A binder for this site has to cover a patch of aromatic and aliphatic side chains while also satisfying the polar groups beside it, since a backbone amide or carbonyl that loses its water needs another hydrogen-bond partner. The target is a nuclear transport factor 2 family protein from Cyanophyceae, and the binder is a three-helix miniprotein of 71 residues.

Target sequence: MQAEIIDVVNRIGLMADRRDWQACRDVFSDRVETDYTSLNGGQPTSVNADDLINGWKAFFTQTFTTTQHLIGSHVVTITGDRAICLSNFQAHHVYLDTQKGTWTLGGFYEHTLVHTADGWRVNRMKMTWTWEQGTRP

Starting binder sequence: SFFPNFEDMSPFELMELLMKMLEDMEKHDKDGEDKELKEEIRRLLFEFMFGMLSGNKDEAADEVRRFLRRR

Folding the sequences together gives this model.
Amino acid sequence: MQAEIIDVVNRIGLMADRRDWQACRDVFSDRVETDYTSLNGGQPTSVNADDLINGWKAFFTQTFTTTQHLIGSHVVTITGDRAICLSNFQAHHVYLDTQKGTWTLGGFYEHTLVHTADGWRVNRMKMTWTWEQGTRP
Amino acid sequence: SFFPNFEDMSPFELMELLMKMLEDMEKHDKDGEDKELKEEIRRLLFEFMFGMLSGNKDEAADEVRRFLRRR
Repeated sequence: MQAEIIDVVNRIGLMADRRDWQACRDVFSDRVETDYTSLNGGQPTSVNADDLINGWKAFFTQTFTTTQHLIGSHVVTITGDRAICLSNFQAHHVYLDTQKGTWTLGGFYEHTLVHTADGWRVNRMKMTWTWEQGTRP
Repeated sequence: SFFPNFEDMSPFELMELLMKMLEDMEKHDKDGEDKELKEEIRRLLFEFMFGMLSGNKDEAADEVRRFLRRR
């Protein structure tokens, strides 16, 4: 049960890095609450998962030759058919434009998951950015 | 149709349009004169993607529309 939740969370980064966008999409419920306000302000919001994946696909494939999301230090709390997974992350990006070099950021993720007939699915993501190095996009 | 009604496109459709423009530019890259334009398009994709995740997608889409009007 905890191992399944950790696997689901890890697939977000791993499948995006492998450019397997369908596998990345399959991690999510149809609607996902997101809070990336630590990076660029704004408000927590709700997005369609297809739009989320197509946004990631468009940005990553047009900007970087290589990305690597390392997600670890998982702490899982399960309550009934819901779970929360806290984790550390580091995301390394190598630009297509070699003059820009690289961009690396790190921080924490918080994922909320629901257990469905098809397994665990992420329906909320919060990213708290705590450091970065290199050139931001 | 190429760029006929970008003002009416959804934020997602605008993102796909930018991706398509950038792919076409990369395929036909002639010289460094396109570098600044490509960088502007990549910045717009960054702002759009993270705007989508932080509740700013409509503002990011408006910025894309302003960019397209200048072209």

Every structure and outcome here is a computed prediction, with nothing measured experimentally. Each variant carries substitutions in the binder and is compared with the baseline, the best design so far. At the start, binder helix 2 and the loop after it supply most of the interface, with help from helix 1.

The first variant, F46M/L53A, alters helix 2. F46 rests against target F59, W103, R136 and P137, while L53 contacts target T34, Y36 and L52 and hydrogen-bonds through its backbone to T34 and Y36. The predicted effect is negative. No reliable bound arrangement emerges, perhaps because both substitutions remove nonpolar surface.

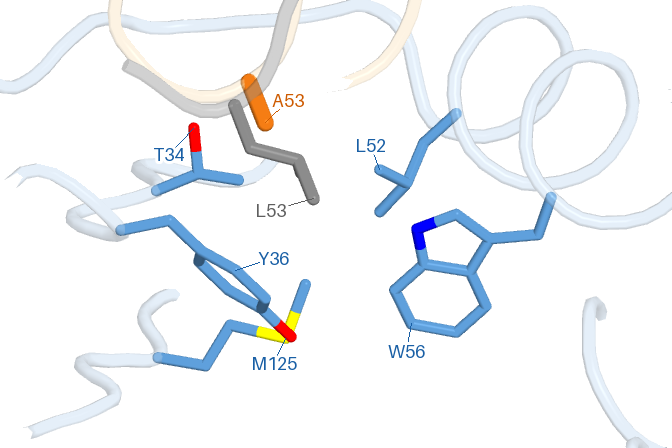
L53A is shown near target T34, Y36, L52 and W56, with the old side chain gray, the new one orange and target residues blue. Here and below, any dashes link polar atoms that lie close in one sampled model; some don't hold up in repeat predictions, and the text doesn't count them.

In M19A/N56R, the old M19 on helix 1 lies against target A58 and Q62, and N56 on helix 3 only grazes target N40, G41 and G42. This variant ranks better and becomes the baseline. A19 keeps only faint contact, but R56 hydrogen-bonds to the backbone of target N40 and lies against G42. Binder K35 also gains a hydrogen bond to target Q99. Arginine's long reach plausibly suits the exposed backbone of this glycine-rich stretch, although M19A may contribute too.

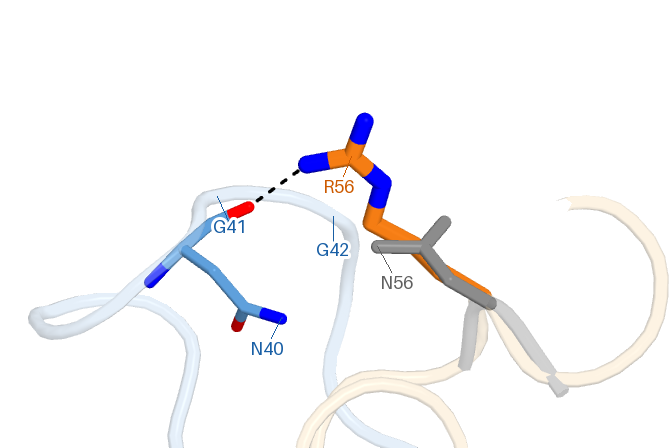
N56R is shown beside target N40, G41 and G42.

E39T/M52F/L53F replaces E39, which forms a salt bridge with target K100 near the like-charged D97, and puts rings in place of M52 and L53, which both touch target L52. It ranks far worse, and the binder cannot be placed with confidence. Adjacent phenylalanines may crowd the site, and losing the charge may add to the cost.

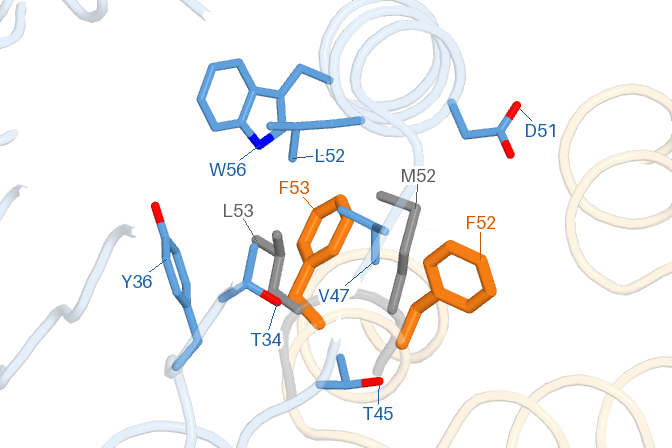
L53F and M52F appear with target T34, Y36, V47, D51 and L52.

F46V/S54H changes the ring lying on target F59 and W103, along with a loop serine that contacts target Y36 and T37, hydrogen-bonds to N40 and pairs backbones with Q43. The predicted effect is strongly negative. With no dependable complex to inspect, one can only infer that histidine is too bulky here, valine too short, or both.

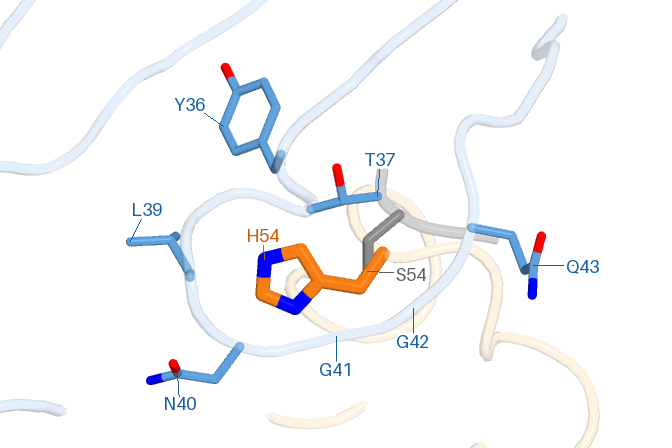
S54H is drawn among target Y36, T37, N40 and Q43.

Next comes M15H/G55A. Binder M15 covers target N54 and G55, and the binder's own G55 shares a backbone hydrogen bond with target Q43. The variant ranks far worse, leaving the binding geometry uncertain. Histidine may fit the target helix less well than flexible methionine, or the binder loop may need a conformation that favors glycine.

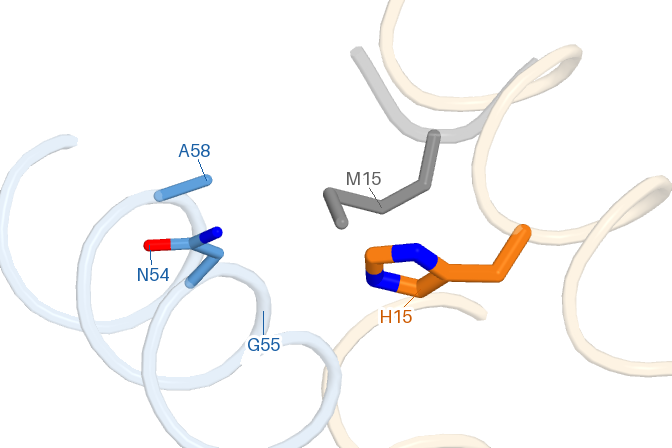
M15H is shown against target N54, G55 and A58.

In L22Y/R42A/R43K, L22 touches target Q62, R42 hydrogen-bonds to that residue's backbone and contacts target T63, and R43 skims target P137. The result ranks worse. Y22 still meets Q62, but A42 merely brushes target F59, and binder E39 loses its salt bridge. The missing polar contacts are a likely cause.

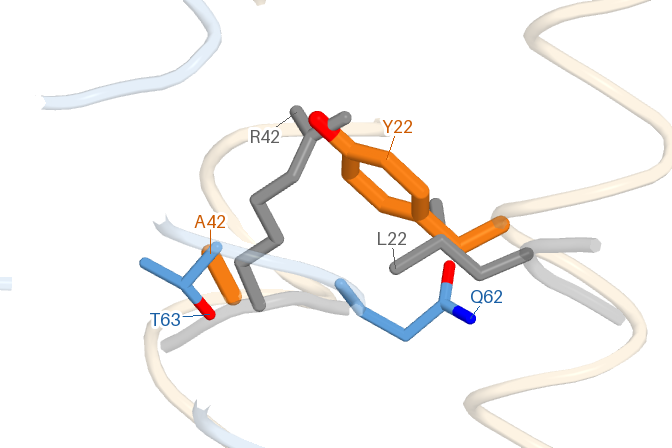
R42A and L22Y appear beside target Q62 and T63.

E39H/R43Q/R56Y replaces the salt-bridge partner of target K100, the light contact with target P137 and the arginine bonded to target N40. Here the predicted effect is negative. H39 hardly reaches K100, and Q43 stays marginal. Y56 covers target G42 without bonding to N40, and binder F50 loses its backbone bond to N40 too. Packing alone seems a poor replacement for these polar links.

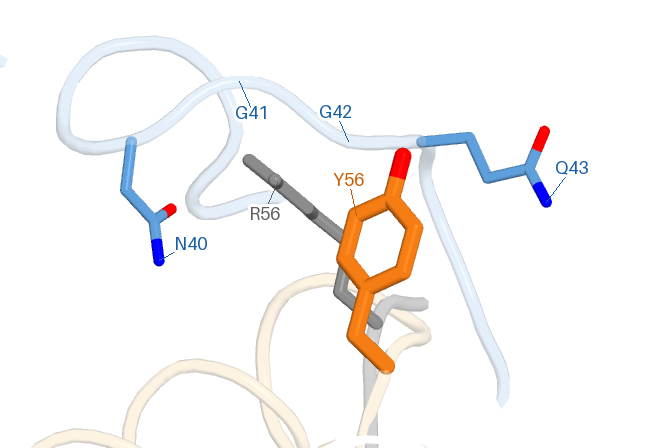
R56Y is drawn with target N40, G41, G42 and Q43.

R42K/F46H/L53S spans helix 2, whose old side chains meet target Q62, F59 and Y36, respectively. It ranks far worse and yields no trustworthy complex. Making both nonpolar positions smaller and more polar probably leaves the target's aromatic surface poorly covered.

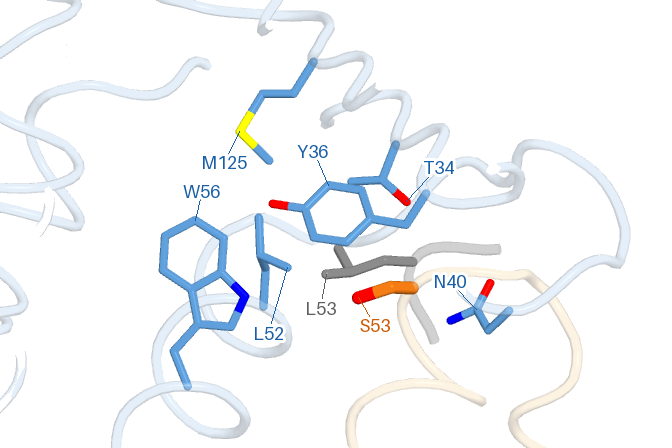
L53S is shown near target T34, Y36, L52 and W56.

With K35P/R42S/L53M, the residues at stake are K35, bonded to target Q99, R42, bonded to target Q62, and L53, nestled against target Y36 and L52. The ranking is essentially unchanged. P35 and S42 give up their predecessors' hydrogen bonds, whereas M53 retains leucine's contacts and also reaches target W56. Gains and losses may cancel, and the baseline stays.

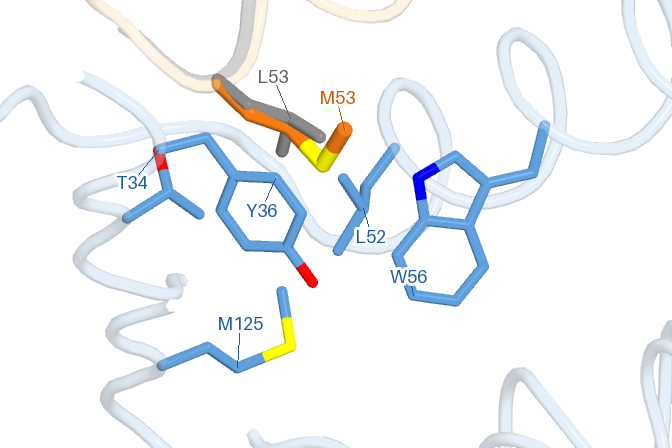
L53M appears with target T34, Y36, L52 and W56.

F12L/F50M/L53Q changes F12, which rests on target D51, F50, which lies against target Y36, L39 and F59, and again L53, beside target Y36 and L52. The predicted effect is positive, and all three substitutions carry forward. L12 still touches D51, and M50 contacts target Y36, L39 and N40. Q53 preserves the backbone bonds and adds a hydrogen bond to target W56. Elsewhere, binder L45 settles onto target A58 and F59, and binder G55 gains a further bond to target Q43. Glutamine may suit this spot because it packs while offering a partner to the tryptophan's ring NH, though its share of the gain is not isolated.

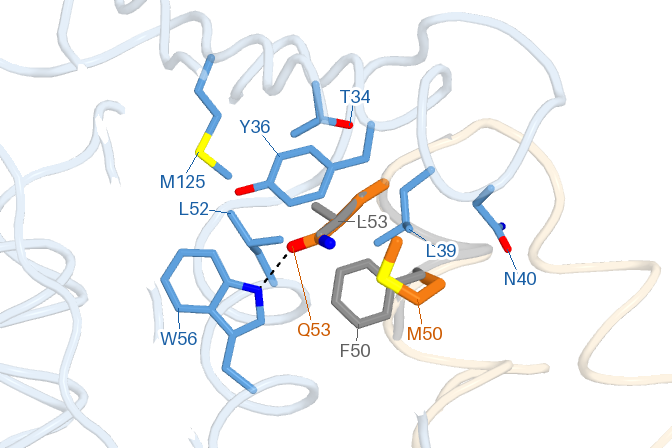
L53Q and F50M are drawn among target Y36, L39, N40, L52 and W56.

In L12P/F46Y/E47M, L12 contacts target D51, F46 sits among target F59, W103, R136 and P137, and E47 just reaches target N40. This ranks better and is the new baseline. P12 keeps the D51 contact, Y46 retains F59 and P137, and M47 has no consistent partner. The backbone bond to target T34 passes from binder Q53 to M52. These contacts do not readily explain the gain, although proline might steady the beginning of helix 1.

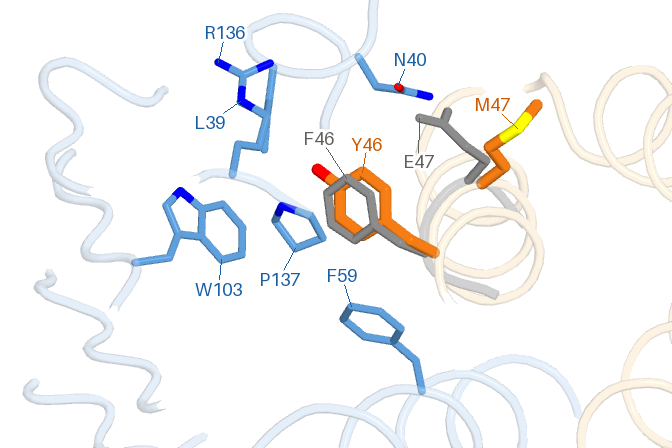
F46Y and E47M are shown with target N40, F59, W103 and P137.

P12L/E16L exchanges the proline on target D51 and a glutamate that grazes target N54. The variant ranks worse. L12 now scarcely meets D51, L16 finds no lasting contact, and the bond to target T34 reverts to binder Q53. A less favorable seating of helix 1 is one possible reason.

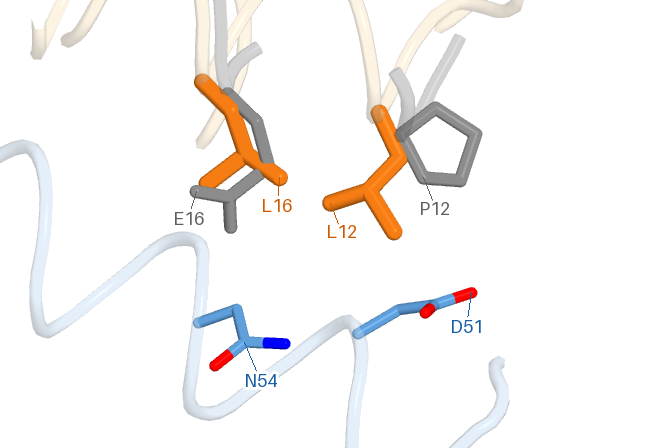
P12L and E16L appear beside target D51 and N54.

M52F/Q53V/R56K alters M52, which contacts target D51 and L52, together with Q53 and R56, bonded to target W56 and N40, respectively. Its predicted effect is negative. K56 preserves the N40 bond, but F52 shifts to target V47, and V53 loses both target L52 and W56. Short, branched valine probably cannot reach as far as glutamine, and the displaced packing at position 52 may also matter.

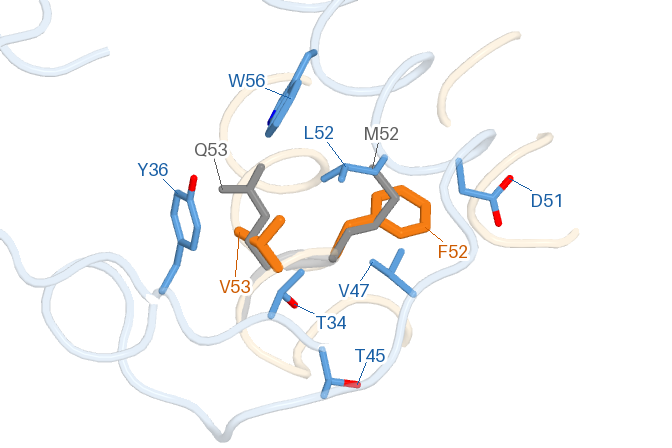
Q53V and M52F are drawn with target T34, Y36, V47, L52 and W56.

P12L/R42I/Y46F involves the proline on target D51, the arginine bonded to target Q62 and the tyrosine on target F59 and P137. It ranks worse. L12 still contacts D51 and F46 regains target W103 and R136, but I42 only leans on target T63, and binder E39 loses its salt bridge. Isoleucine's side chain cannot hydrogen-bond, which may explain part of the decline.

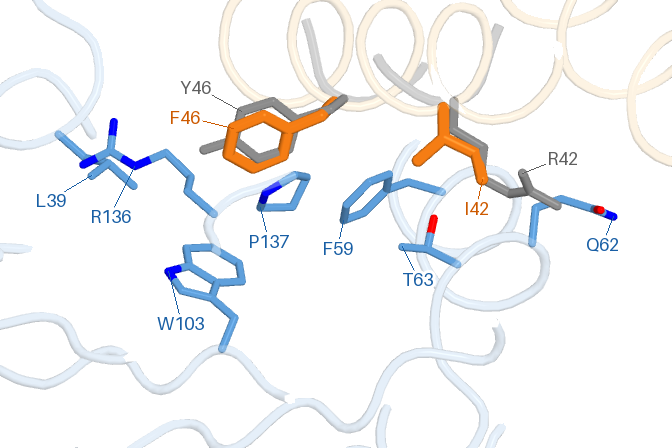
Y46F and R42I are shown near target F59, Q62, T63, W103 and P137.

P12L/H28K/R42I revisits the residues facing target D51 and Q62 and adds H28, which has no regular target contact. Again the predicted effect is negative. L12 touches D51, K28 stays unengaged, and I42 lies on target F59 and T63, with the Q62 bond and binder E39's salt bridge gone. The shared P12L/R42I pair is the likely cause, though its members cannot be separated.

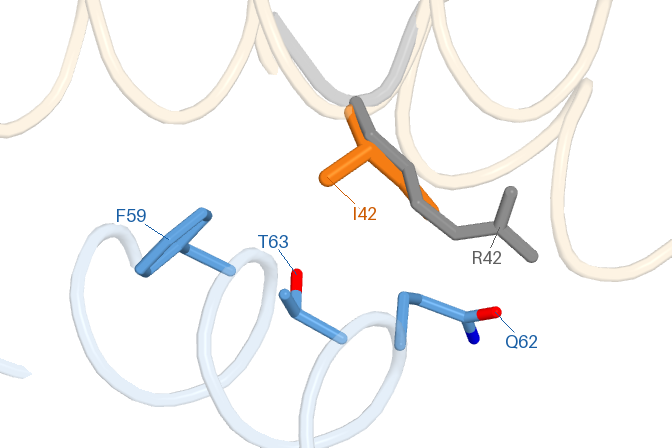
R42I appears with target F59, Q62 and T63.

F3L/Y46F/V64A changes the tyrosine on target F59 and P137, plus two residues lacking stable target contacts. The predicted effect is neutral, so the baseline stands. L3 and A64 remain uninvolved, F46 recovers target W103 and R136, and binder M52 slips off target L52. Either ring appears acceptable at position 46, suggesting that tyrosine's hydroxyl contributes little.

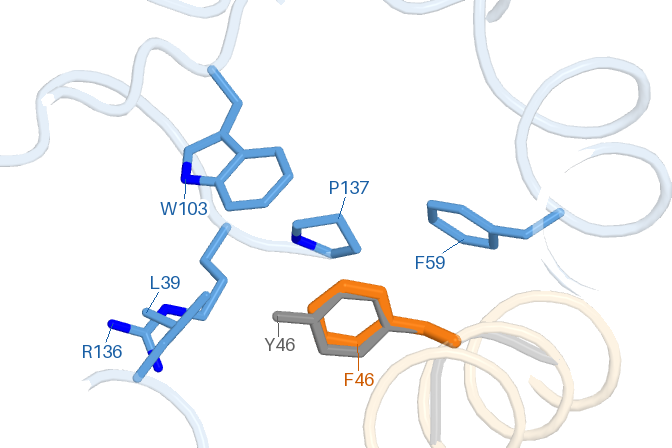
Y46F is drawn among target F59, W103, R136 and P137.

R42S/M52K/R56Y replaces the arginines bonded to target Q62 and N40 and the methionine against target D51 and L52. It ranks far worse, with no convincing bound arrangement. Lysine might look attractive beside D51, but burying its charge against L52 could be costly. Removing both arginines offers another explanation.

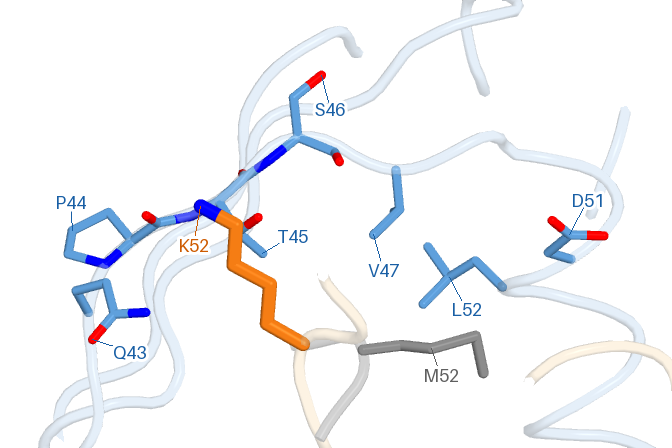
M52K is shown near target V47, D51 and L52, with the variant laid onto the earlier design's pose.

M15S/E23Q acts on helix 1, where M15 covers target N54 and G55 and E23 lightly touches target Q62. The predicted effect is strongly negative. Q23 remains marginal, S15 only skims target G55 and A58, and binder M50 loses contact with target Y36. A glycine leaves a hollow on a helix surface, and serine is probably too small to fill it as methionine does.

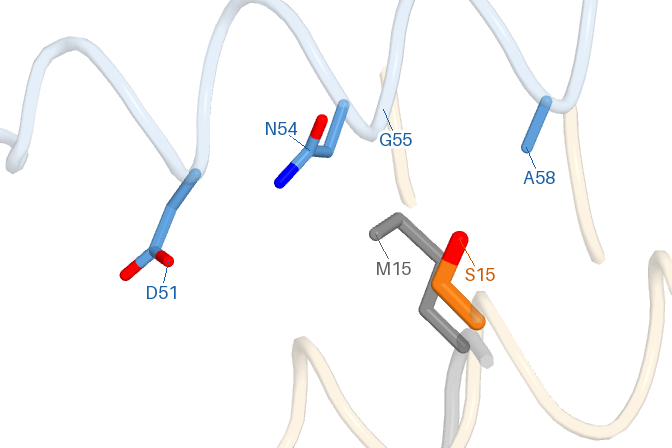
M15S appears beside target D51, N54, G55 and A58.

The best design overall carries F12P/M19A/F46Y/E47M/F50M/L53Q/N56R. It ranks far better than the start, and its interface is predicted with confidence.

Final binder sequence: SFFPNFEDMSPPELMELLAKMLEDMEKHDKDGEDKELKEEIRRLLYMFMMGMQSGRKDEAADEVRRFLRRR

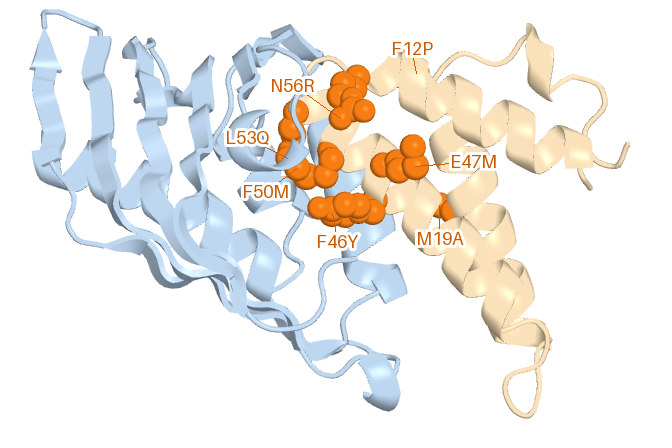
The whole final complex is shown with the target pale blue, the binder pale orange and side chains that differ from the start as orange spheres.

For this target, the predictions favor a nonpolar center bordered by hydrogen bonds, though each preference is inferred from substitutions made in groups. On binder helix 2, that means phenylalanine or tyrosine at 46 against target F59 and P137, with L45 and M49, both untested, covering the target helix around F59. Flexible methionines fit at 50 and 52. Position 53 suits a side chain of medium length that reaches target Y36 and L52, with glutamine also bonding to target W56. On helix 1, the favored residues are methionine at 15 over target G55 and, more tentatively, proline at 12.

Around that center, the predictions favor small binder residues S54 and G55 pairing with the backbone of target Q43, long hydrogen-bond donors such as arginine at 42 and 56 for the backbones of target Q62 and N40, and binder E39 opposite target K100. They argue against combinations that remove the large ring at 46, put a ring or a charge at 52, make 53 short or aromatic, enlarge 54 or 55, or place a polar side chain at 15.